# Fitting an antibody to a VPA1267 family protein

A phenylalanine juts from a helix of the target, a VPA1267 family protein from Pseudomonadota, with leucine, arginine and glutamate nearby. The binder is an antibody Fv. Computation, not measurement, supplies every structure here and every verdict on whether an edit helps, harms or preserves binding.

Target, possibly a single domain: MANGRQLSRENFETFLVWMASKSDQDFQSLESRGVLSRTKVSRECGFSKSSLDQNPHIKKALRTLESELRDRGVLPSLVKRS

Starting binder: VH: QVQLVQSGAEVKKPGSSVKVSCRASGGSYSFYMISWVRQAPGQGLEWMGGILPDYDMAHYAQKFQGRVTITADASTSTAYMELSSLRSEDTAVYYCARRDFLPRGSTSGGGSSHPYWGQGTLVTVSS VL: AIRMTQSPSSVSASVGDRVTITCRASQSVDSFLAWYQQKPGKAPKLLIYSASNLQSGVPSRFSGSGSGTDFTLTISSLQPEDFATYYCQQLLTPAGTFGPGTKVDIK

Predicted structure:
């Protein structure tokens, strides 16, 4: 049985392999209110939303991924209220 | 263009350690692993382990756990693989390779694979 | 650990021949499979990623197919520069496992 630190590492590597498997259309189907749905992402990766939300490596990686997807027009731009 | 340049060949005695370096240049993509792969004379490729340098996260093949340590120095863009308690069967060419975790819609070709390899470092272990 | 096998272990072929190499995983790896070419004294070169995608700069005579446990690399018309050893690698896990290799020799 993996300990919590090993499980956190395994979850992040699972996320990376998951991300590499996705097309732009797949990411568009996961979009909700300008971001990737953490509920759908965690479900597809096979671990809890709490595990995803509390993983500092996944948090960093999701921000980077979302920025790259916006740069390519896959996700909508984040617009500030004027 | 990504390039990986490794340190030079080494001759070692049984029971000692070797540390091979791999300096990366030309790349800036965040989702990558530097893998270490060895090849004994006349044999196939064997994955030893890897590191995600931006996350300081190393992973090891079970066969090498306890003998291998993989580290990275972000300031020099260099990864290191240290193998201890050397035996004659550790004689091999040791490669570093970059494994990218690119989404399929990326212009860089997508997918998890090793598009970039170092030139290899021959480590000879002889009594 | 996911074990990988390749068949045949070697093949003798002539320029212009169609060469087919198979790779089998001990459990499903979905499409997380790469193919590499290696010539003596050189590092491996990526040919195919994600089972069927041709790496940039690789000639179109190379193709990959399959998913799950069974994968195929095909060279549609063998050229003199294609005599090499070919490896598959599963990449579903962090410990990406290589197959044992298939040597393609001149007949």

Numbering runs sequentially along each chain, not by an antibody scheme. Each trial edits the parent, the best design so far.

## The heavy-chain loops across the helices

Q: Heavy-chain Tyr55, in CDR-H2, rests against target Phe12, His57 and Lys60. With Y55F, would predicted binding get stronger?

A: No, it stays about the same. Phenylalanine keeps those contacts, suggesting that the hydroxyl adds little in this parent.

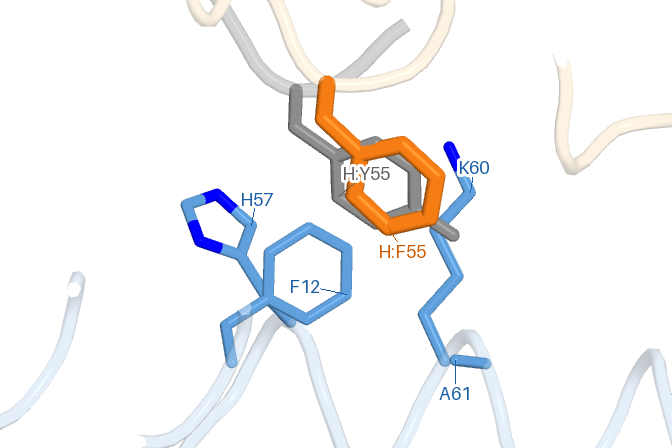
Heavy-chain Y55F beside target Phe12, His57 and Lys60, with old side chain gray, new orange and target blue. Here and below, any dashes link polar atoms that lie close in one sampled model; a bond that most other predictions lack is treated as absent in the text.

Q: Heavy-chain Phe31 covers target Leu16, Met19, Ala61 and Thr64; Leu52 grazes Phe12 and Leu16; Phe101 meets Leu16; Arg104 lies along target residues 21–23 and pairs with Asp26. Do F31R, L52S, F101D and R104T together weaken or strengthen predicted binding?

A: They weaken it greatly, leaving no reliable pose. Charges facing the greasy Leu16 patch are plausible culprits, though no edit is isolated.

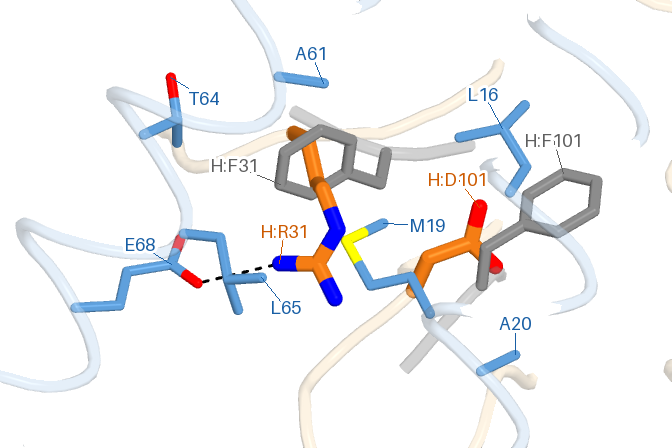
Heavy-chain F31R and F101D near target Leu16, Met19 and Ala61.

Q: Heavy-chain Pro103, in CDR-H3, nestles against target Met19 and Phe27. Is P103D, with heavy-chain L52R, Y55R and R104S, neutral for predicted binding?

A: No, it is highly detrimental, and the binder cannot be placed confidently. Again, charges probably suit these hydrophobic contacts poorly.

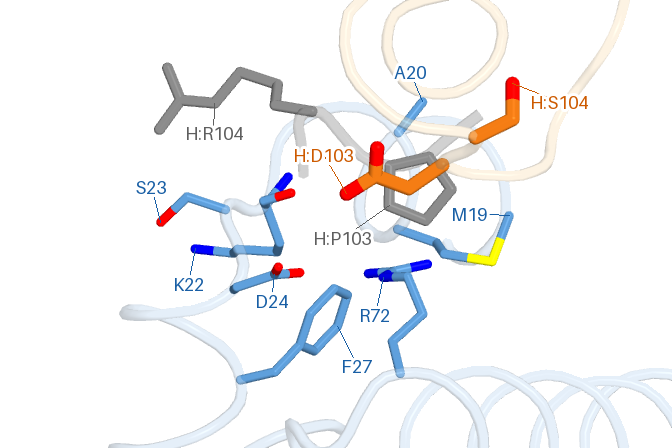
Heavy-chain R104S and P103D, overlaid on the parent's pose, near target Met19, Lys22 and Phe27.

Q: Does heavy-chain Y55H, changing the ring beside target Phe12, His57 and Lys60, bind less or more avidly than the parent?

A: About equally, by prediction. Histidine preserves the packing and hydrogen-bonds to target His57, so a smaller ring seems adequate here.

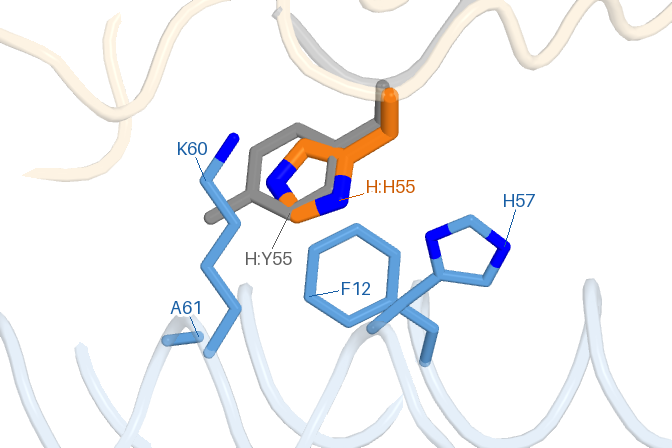
Heavy-chain Y55H beside target Phe12, His57 and Lys60.

Q: Heavy-chain Tyr29 brushes target Met19 and Glu68, and light-chain Pro94 touches target Glu13. With heavy-chain Y29F, Y55S and R104A plus light-chain P94T, would predicted binding get stronger?

A: No, it weakens instead. Thr94 hydrogen-bonds to target Glu13 and the Ala104 backbone to Arg72, but the Asp26 salt bridge disappears. Ser55 keeps only target His57, and heavy-chain Asp54 loses its backbone bond to Lys60. These losses likely outweigh the gains.

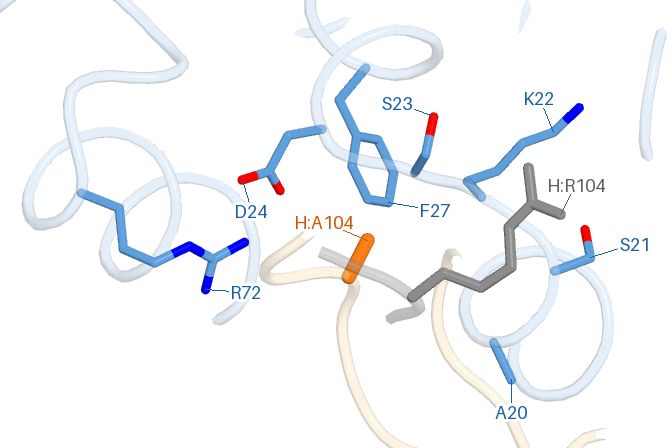
Heavy-chain R104A near target Lys22, Ser23 and Arg72.

Q: Heavy-chain Ser30 skims target Thr64, and Gly105 skims target residues 22–24 and Arg72. Do S30K and G105P, with heavy-chain L52V and Y55S, weaken or strengthen predicted binding?

A: They weaken it sharply. Val52 meets target Phe12, but Lys30 and Pro105 make only glancing contact. Ser55 again gives up target Phe12 and Lys60, hinting that its ring matters, although the blame cannot be divided.

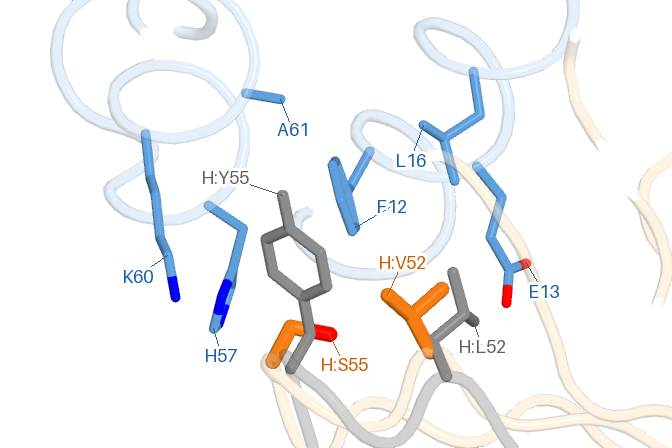
Heavy-chain Y55S and L52V around target Phe12, Leu16 and His57.

Q: Heavy-chain Met57 leans on target Arg9, Phe12 and His57, while His59 grazes Arg9 and Glu13, and Leu102 grazes Ala20. Is combining M57N, H59K and L102Y with heavy-chain F101K neutral for predicted binding?

A: No, it is severely detrimental, with no dependable pose. Losing nonpolar cover over target Phe12 and Leu16 may be responsible.

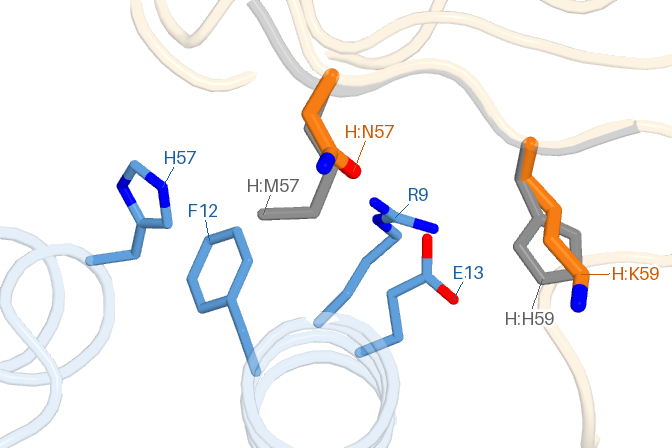
Heavy-chain M57N and H59K, overlaid on the parent's pose, near target Arg9, Phe12 and Glu13.

Q: Heavy-chain Leu52, in CDR-H2, only just reaches target Phe12 and Leu16. Does the L52F variant bind less or more avidly than the parent?

A: More avidly, by prediction, and it becomes the parent. Phe52 presses against target Phe12, Glu13 and Leu16, probably filling space that leucine leaves open.

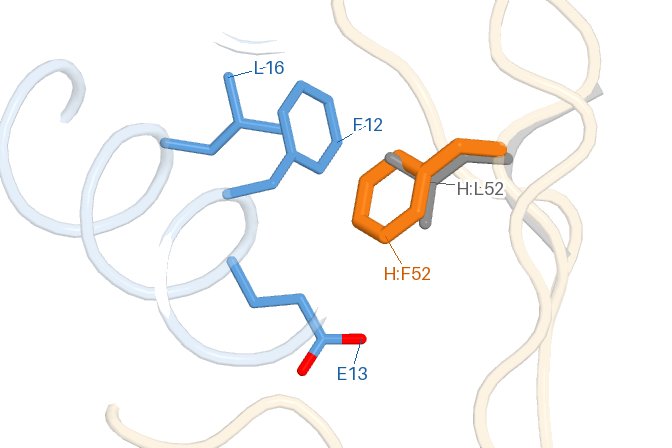
Heavy-chain L52F against target Phe12, Glu13 and Leu16.

## CDR-H3 and the neighbouring loops

Q: Heavy-chain Arg104 now makes backbone hydrogen bonds with target Lys22 and Asp24. With R104P plus heavy-chain Y29F, Y55F and M57I, would predicted binding get stronger?

A: No, it weakens. Proline, lacking an amide hydrogen, loses those bonds and bonds to target Arg72 instead. Phe29 gains target Glu68, but Ile57 lets go of Arg9, and Phe55 lacks the parent's Ala61 contact and backbone bond to His57. Any of these losses could contribute.

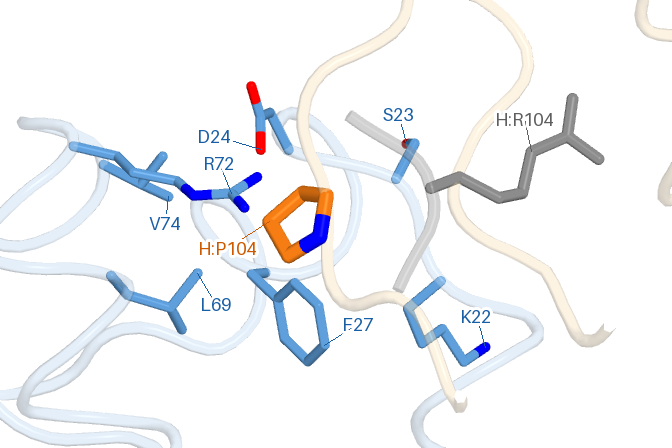
Heavy-chain R104P near target Lys22, Asp24 and Arg72.

Q: Heavy-chain Ser113, in CDR-H3, has no lasting target contact. Does S113F weaken or strengthen predicted binding?

A: It strengthens it and is carried forward. Phe113 also stays clear of the target, so the contacts offer no explanation.

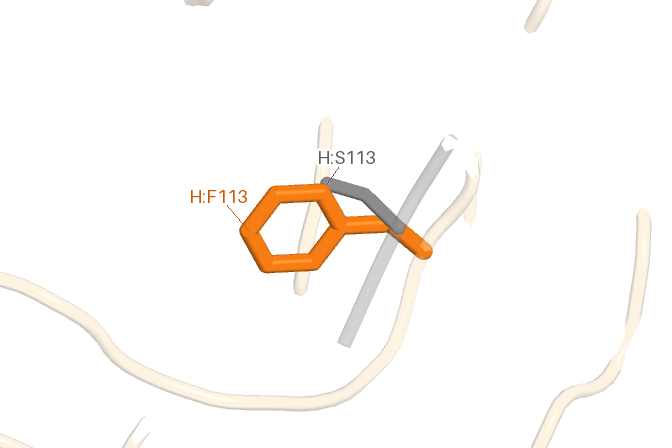
Heavy-chain S113F, with no target residue close enough to draw.

Q: In this parent, heavy-chain Tyr55 touches target Phe12, His57, Lys60 and Ala61. Is Y55F neutral for predicted binding?

A: No, this time it is detrimental. The ring keeps its partners, but heavy-chain Phe52 loses target Glu13 and light-chain Phe32 loses target Ser21. The cause is unclear, but the edit's effect apparently depends on the parent.

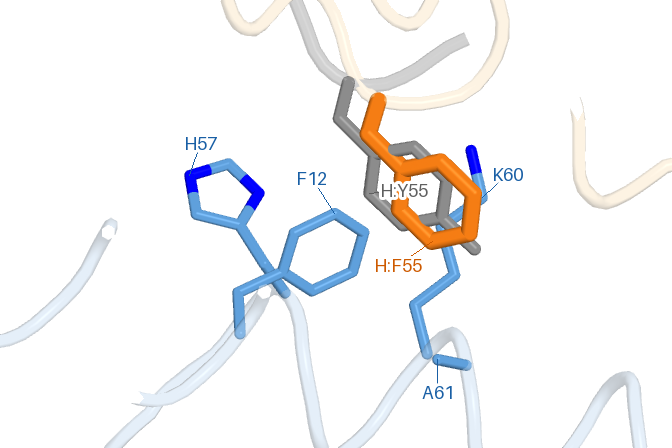
Heavy-chain Y55F beside target Phe12, His57, Lys60 and Ala61.

## The light-chain edge and CDR-H3

Q: Light-chain Leu92, in CDR-L3, brushes target Val17. Does the L92Y variant bind less or more avidly than the parent?

A: About equally, by prediction. Tyrosine sits more fully against Val17, but this contact seems peripheral.

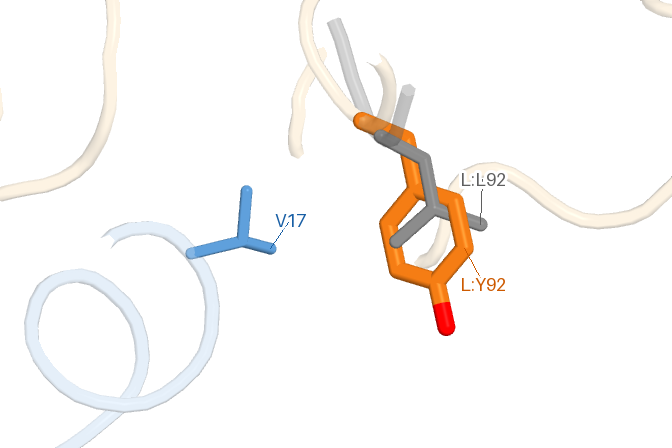
Light-chain L92Y beside target Val17.

Q: Heavy-chain Tyr29 still grazes target Met19 and Glu68, Met57 meets Arg9, Phe12 and His57, and Arg104 follows the target's Lys22 loop. Light-chain Pro94 touches target Glu13. With heavy-chain Y29S, M57F and R104K plus light-chain P94F, would predicted binding get stronger?

A: Yes, and all four edits are carried forward. Phe94 spreads over target Phe12, Glu13 and Leu16, and its backbone hydrogen-bonds to Glu13. Phe57 keeps methionine's partners, while heavy-chain Ala58 gains a backbone bond to target Arg9. Lys104 retains the backbone bond with target Lys22, and Ser29 makes no stable contact. Fuller aromatic cover around Phe12 is a plausible reason, but no edit can be credited alone.

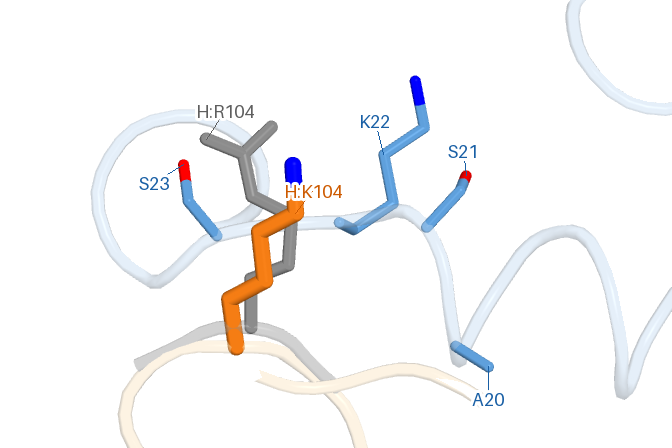
Heavy-chain R104K along target Ser21, Lys22 and Ser23.

Q: Heavy-chain Ser106, in CDR-H3, skims target Arg72. Does S106R weaken or strengthen predicted binding?

A: Neither; it holds steady. Arginine finds no lasting partner, and the lost contact was probably too faint to matter.

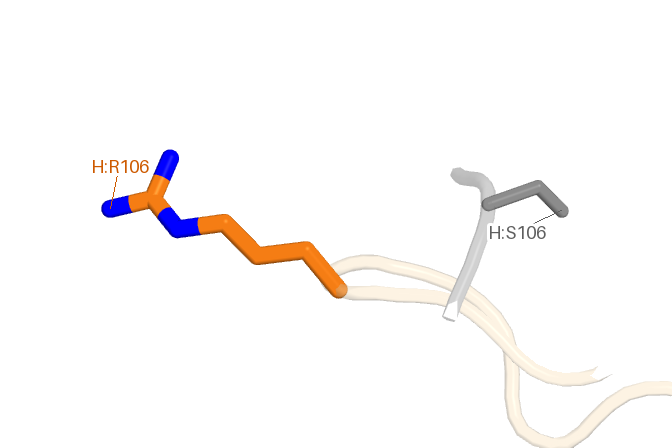
Heavy-chain S106R, with the parent overlaid on the new pose and no target residue close enough to draw.

Q: Light-chain Thr93, in CDR-L3, grazes target Glu13. Is T93H neutral for predicted binding?

A: Yes, neutral. Histidine lies against Glu13 and hydrogen-bonds to it, perhaps merely replacing bonds to water.

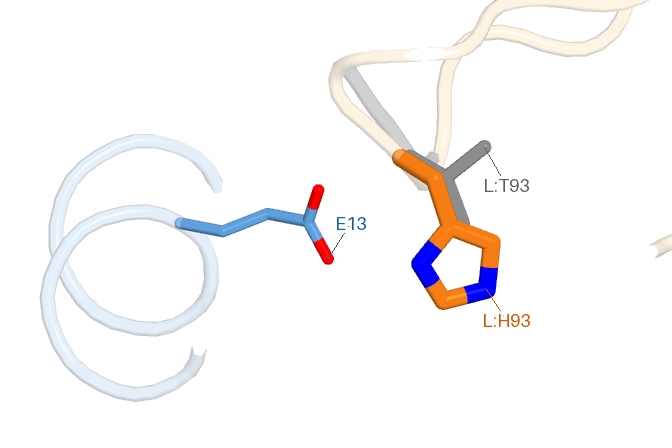
Light-chain T93H beside target Glu13.

Q: Light-chain Leu92 still only brushes target Val17. Does the L92T variant bind less or more avidly than the parent?

A: About equally, by prediction. Threonine also just reaches Val17. With larger and smaller residues both tolerated, this position appears permissive.

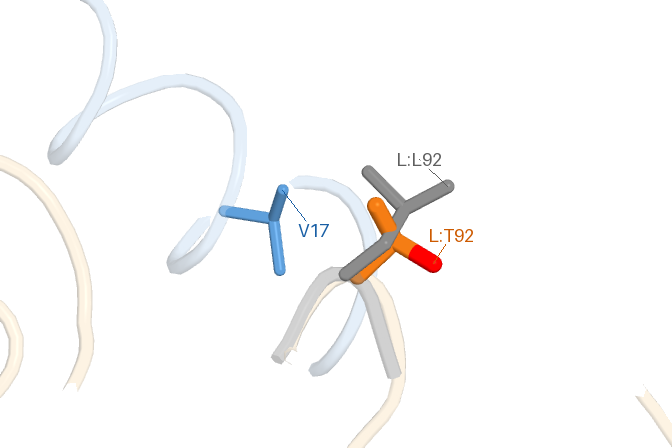
Light-chain L92T beside target Val17.

Q: Heavy-chain Gly111, in CDR-H3, shares a backbone hydrogen bond with target Ala20. With G111E, would predicted binding get stronger?

A: No, it weakens greatly. That bond disappears, as do those from heavy-chain Ser30 to target Glu68 and heavy-chain Ala58 to target Arg9. Glycine probably permits a close approach that glutamate obstructs.

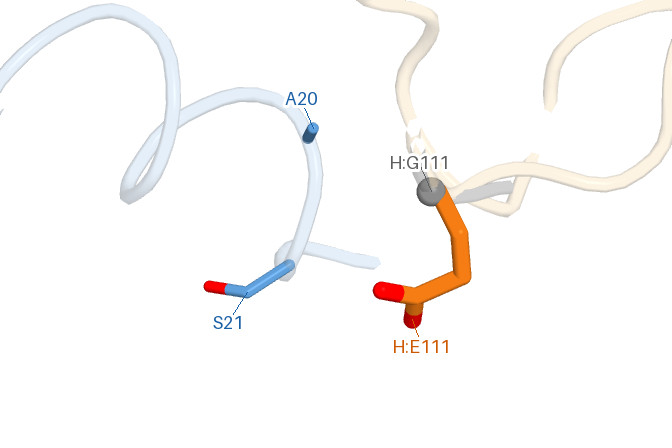
Heavy-chain G111E near target Ala20 and Ser21.

## What this target wants

The best design carries heavy-chain Y29S, L52F, M57F, R104K and S113F with light-chain P94F. It has a confidently modelled interface and is predicted to bind far better than the start.

Final binder: VH: QVQLVQSGAEVKKPGSSVKVSCRASGGSSSFYMISWVRQAPGQGLEWMGGIFPDYDFAHYAQKFQGRVTITADASTSTAYMELSSLRSEDTAVYYCARRDFLPKGSTSGGGSFHPYWGQGTLVTVSS VL: AIRMTQSPSSVSASVGDRVTITCRASQSVDSFLAWYQQKPGKAPKLLIYSASNLQSGVPSRFSGSGSGTDFTLTISSLQPEDFATYYCQQLLTFAGTFGPGTKVDIK

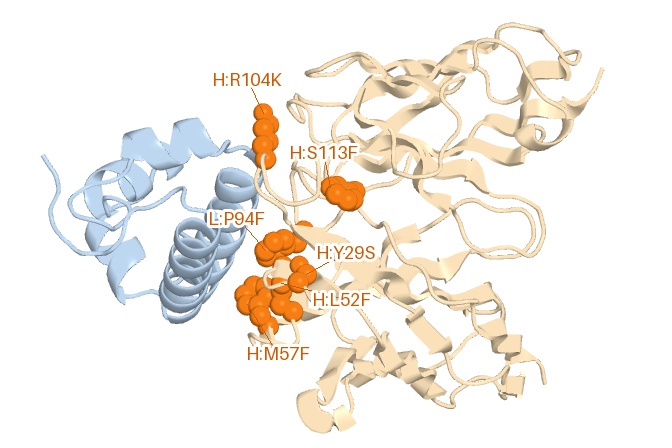
The final complex, target pale blue and binder pale orange, with changed side chains as orange spheres.

The predictions favor aromatic cover over target Phe12 and Leu16. Phenylalanine at heavy-chain 52 has direct support, while heavy-chain Phe57 and light-chain Phe94 are supported only within a group of edits. Heavy-chain 55 suits a ring, with tyrosine the safest choice.

They also favor keeping heavy-chain Phe31, Phe101 and Pro103 on the nonpolar stretch of target Leu16, Met19 and Phe27. In CDR-H3, heavy-chain 111 wants glycine against target Ala20, arginine or lysine at 104 preserves the backbone bond with target Lys22, and Phe113 helps for unexplained reasons. Light-chain 92 and 93 and heavy-chain 106 tolerate the edits tried without predicted gain.

Avoid a bulky acidic side chain at heavy-chain 111, and combinations that put charged or small polar residues against the target's hydrophobic face.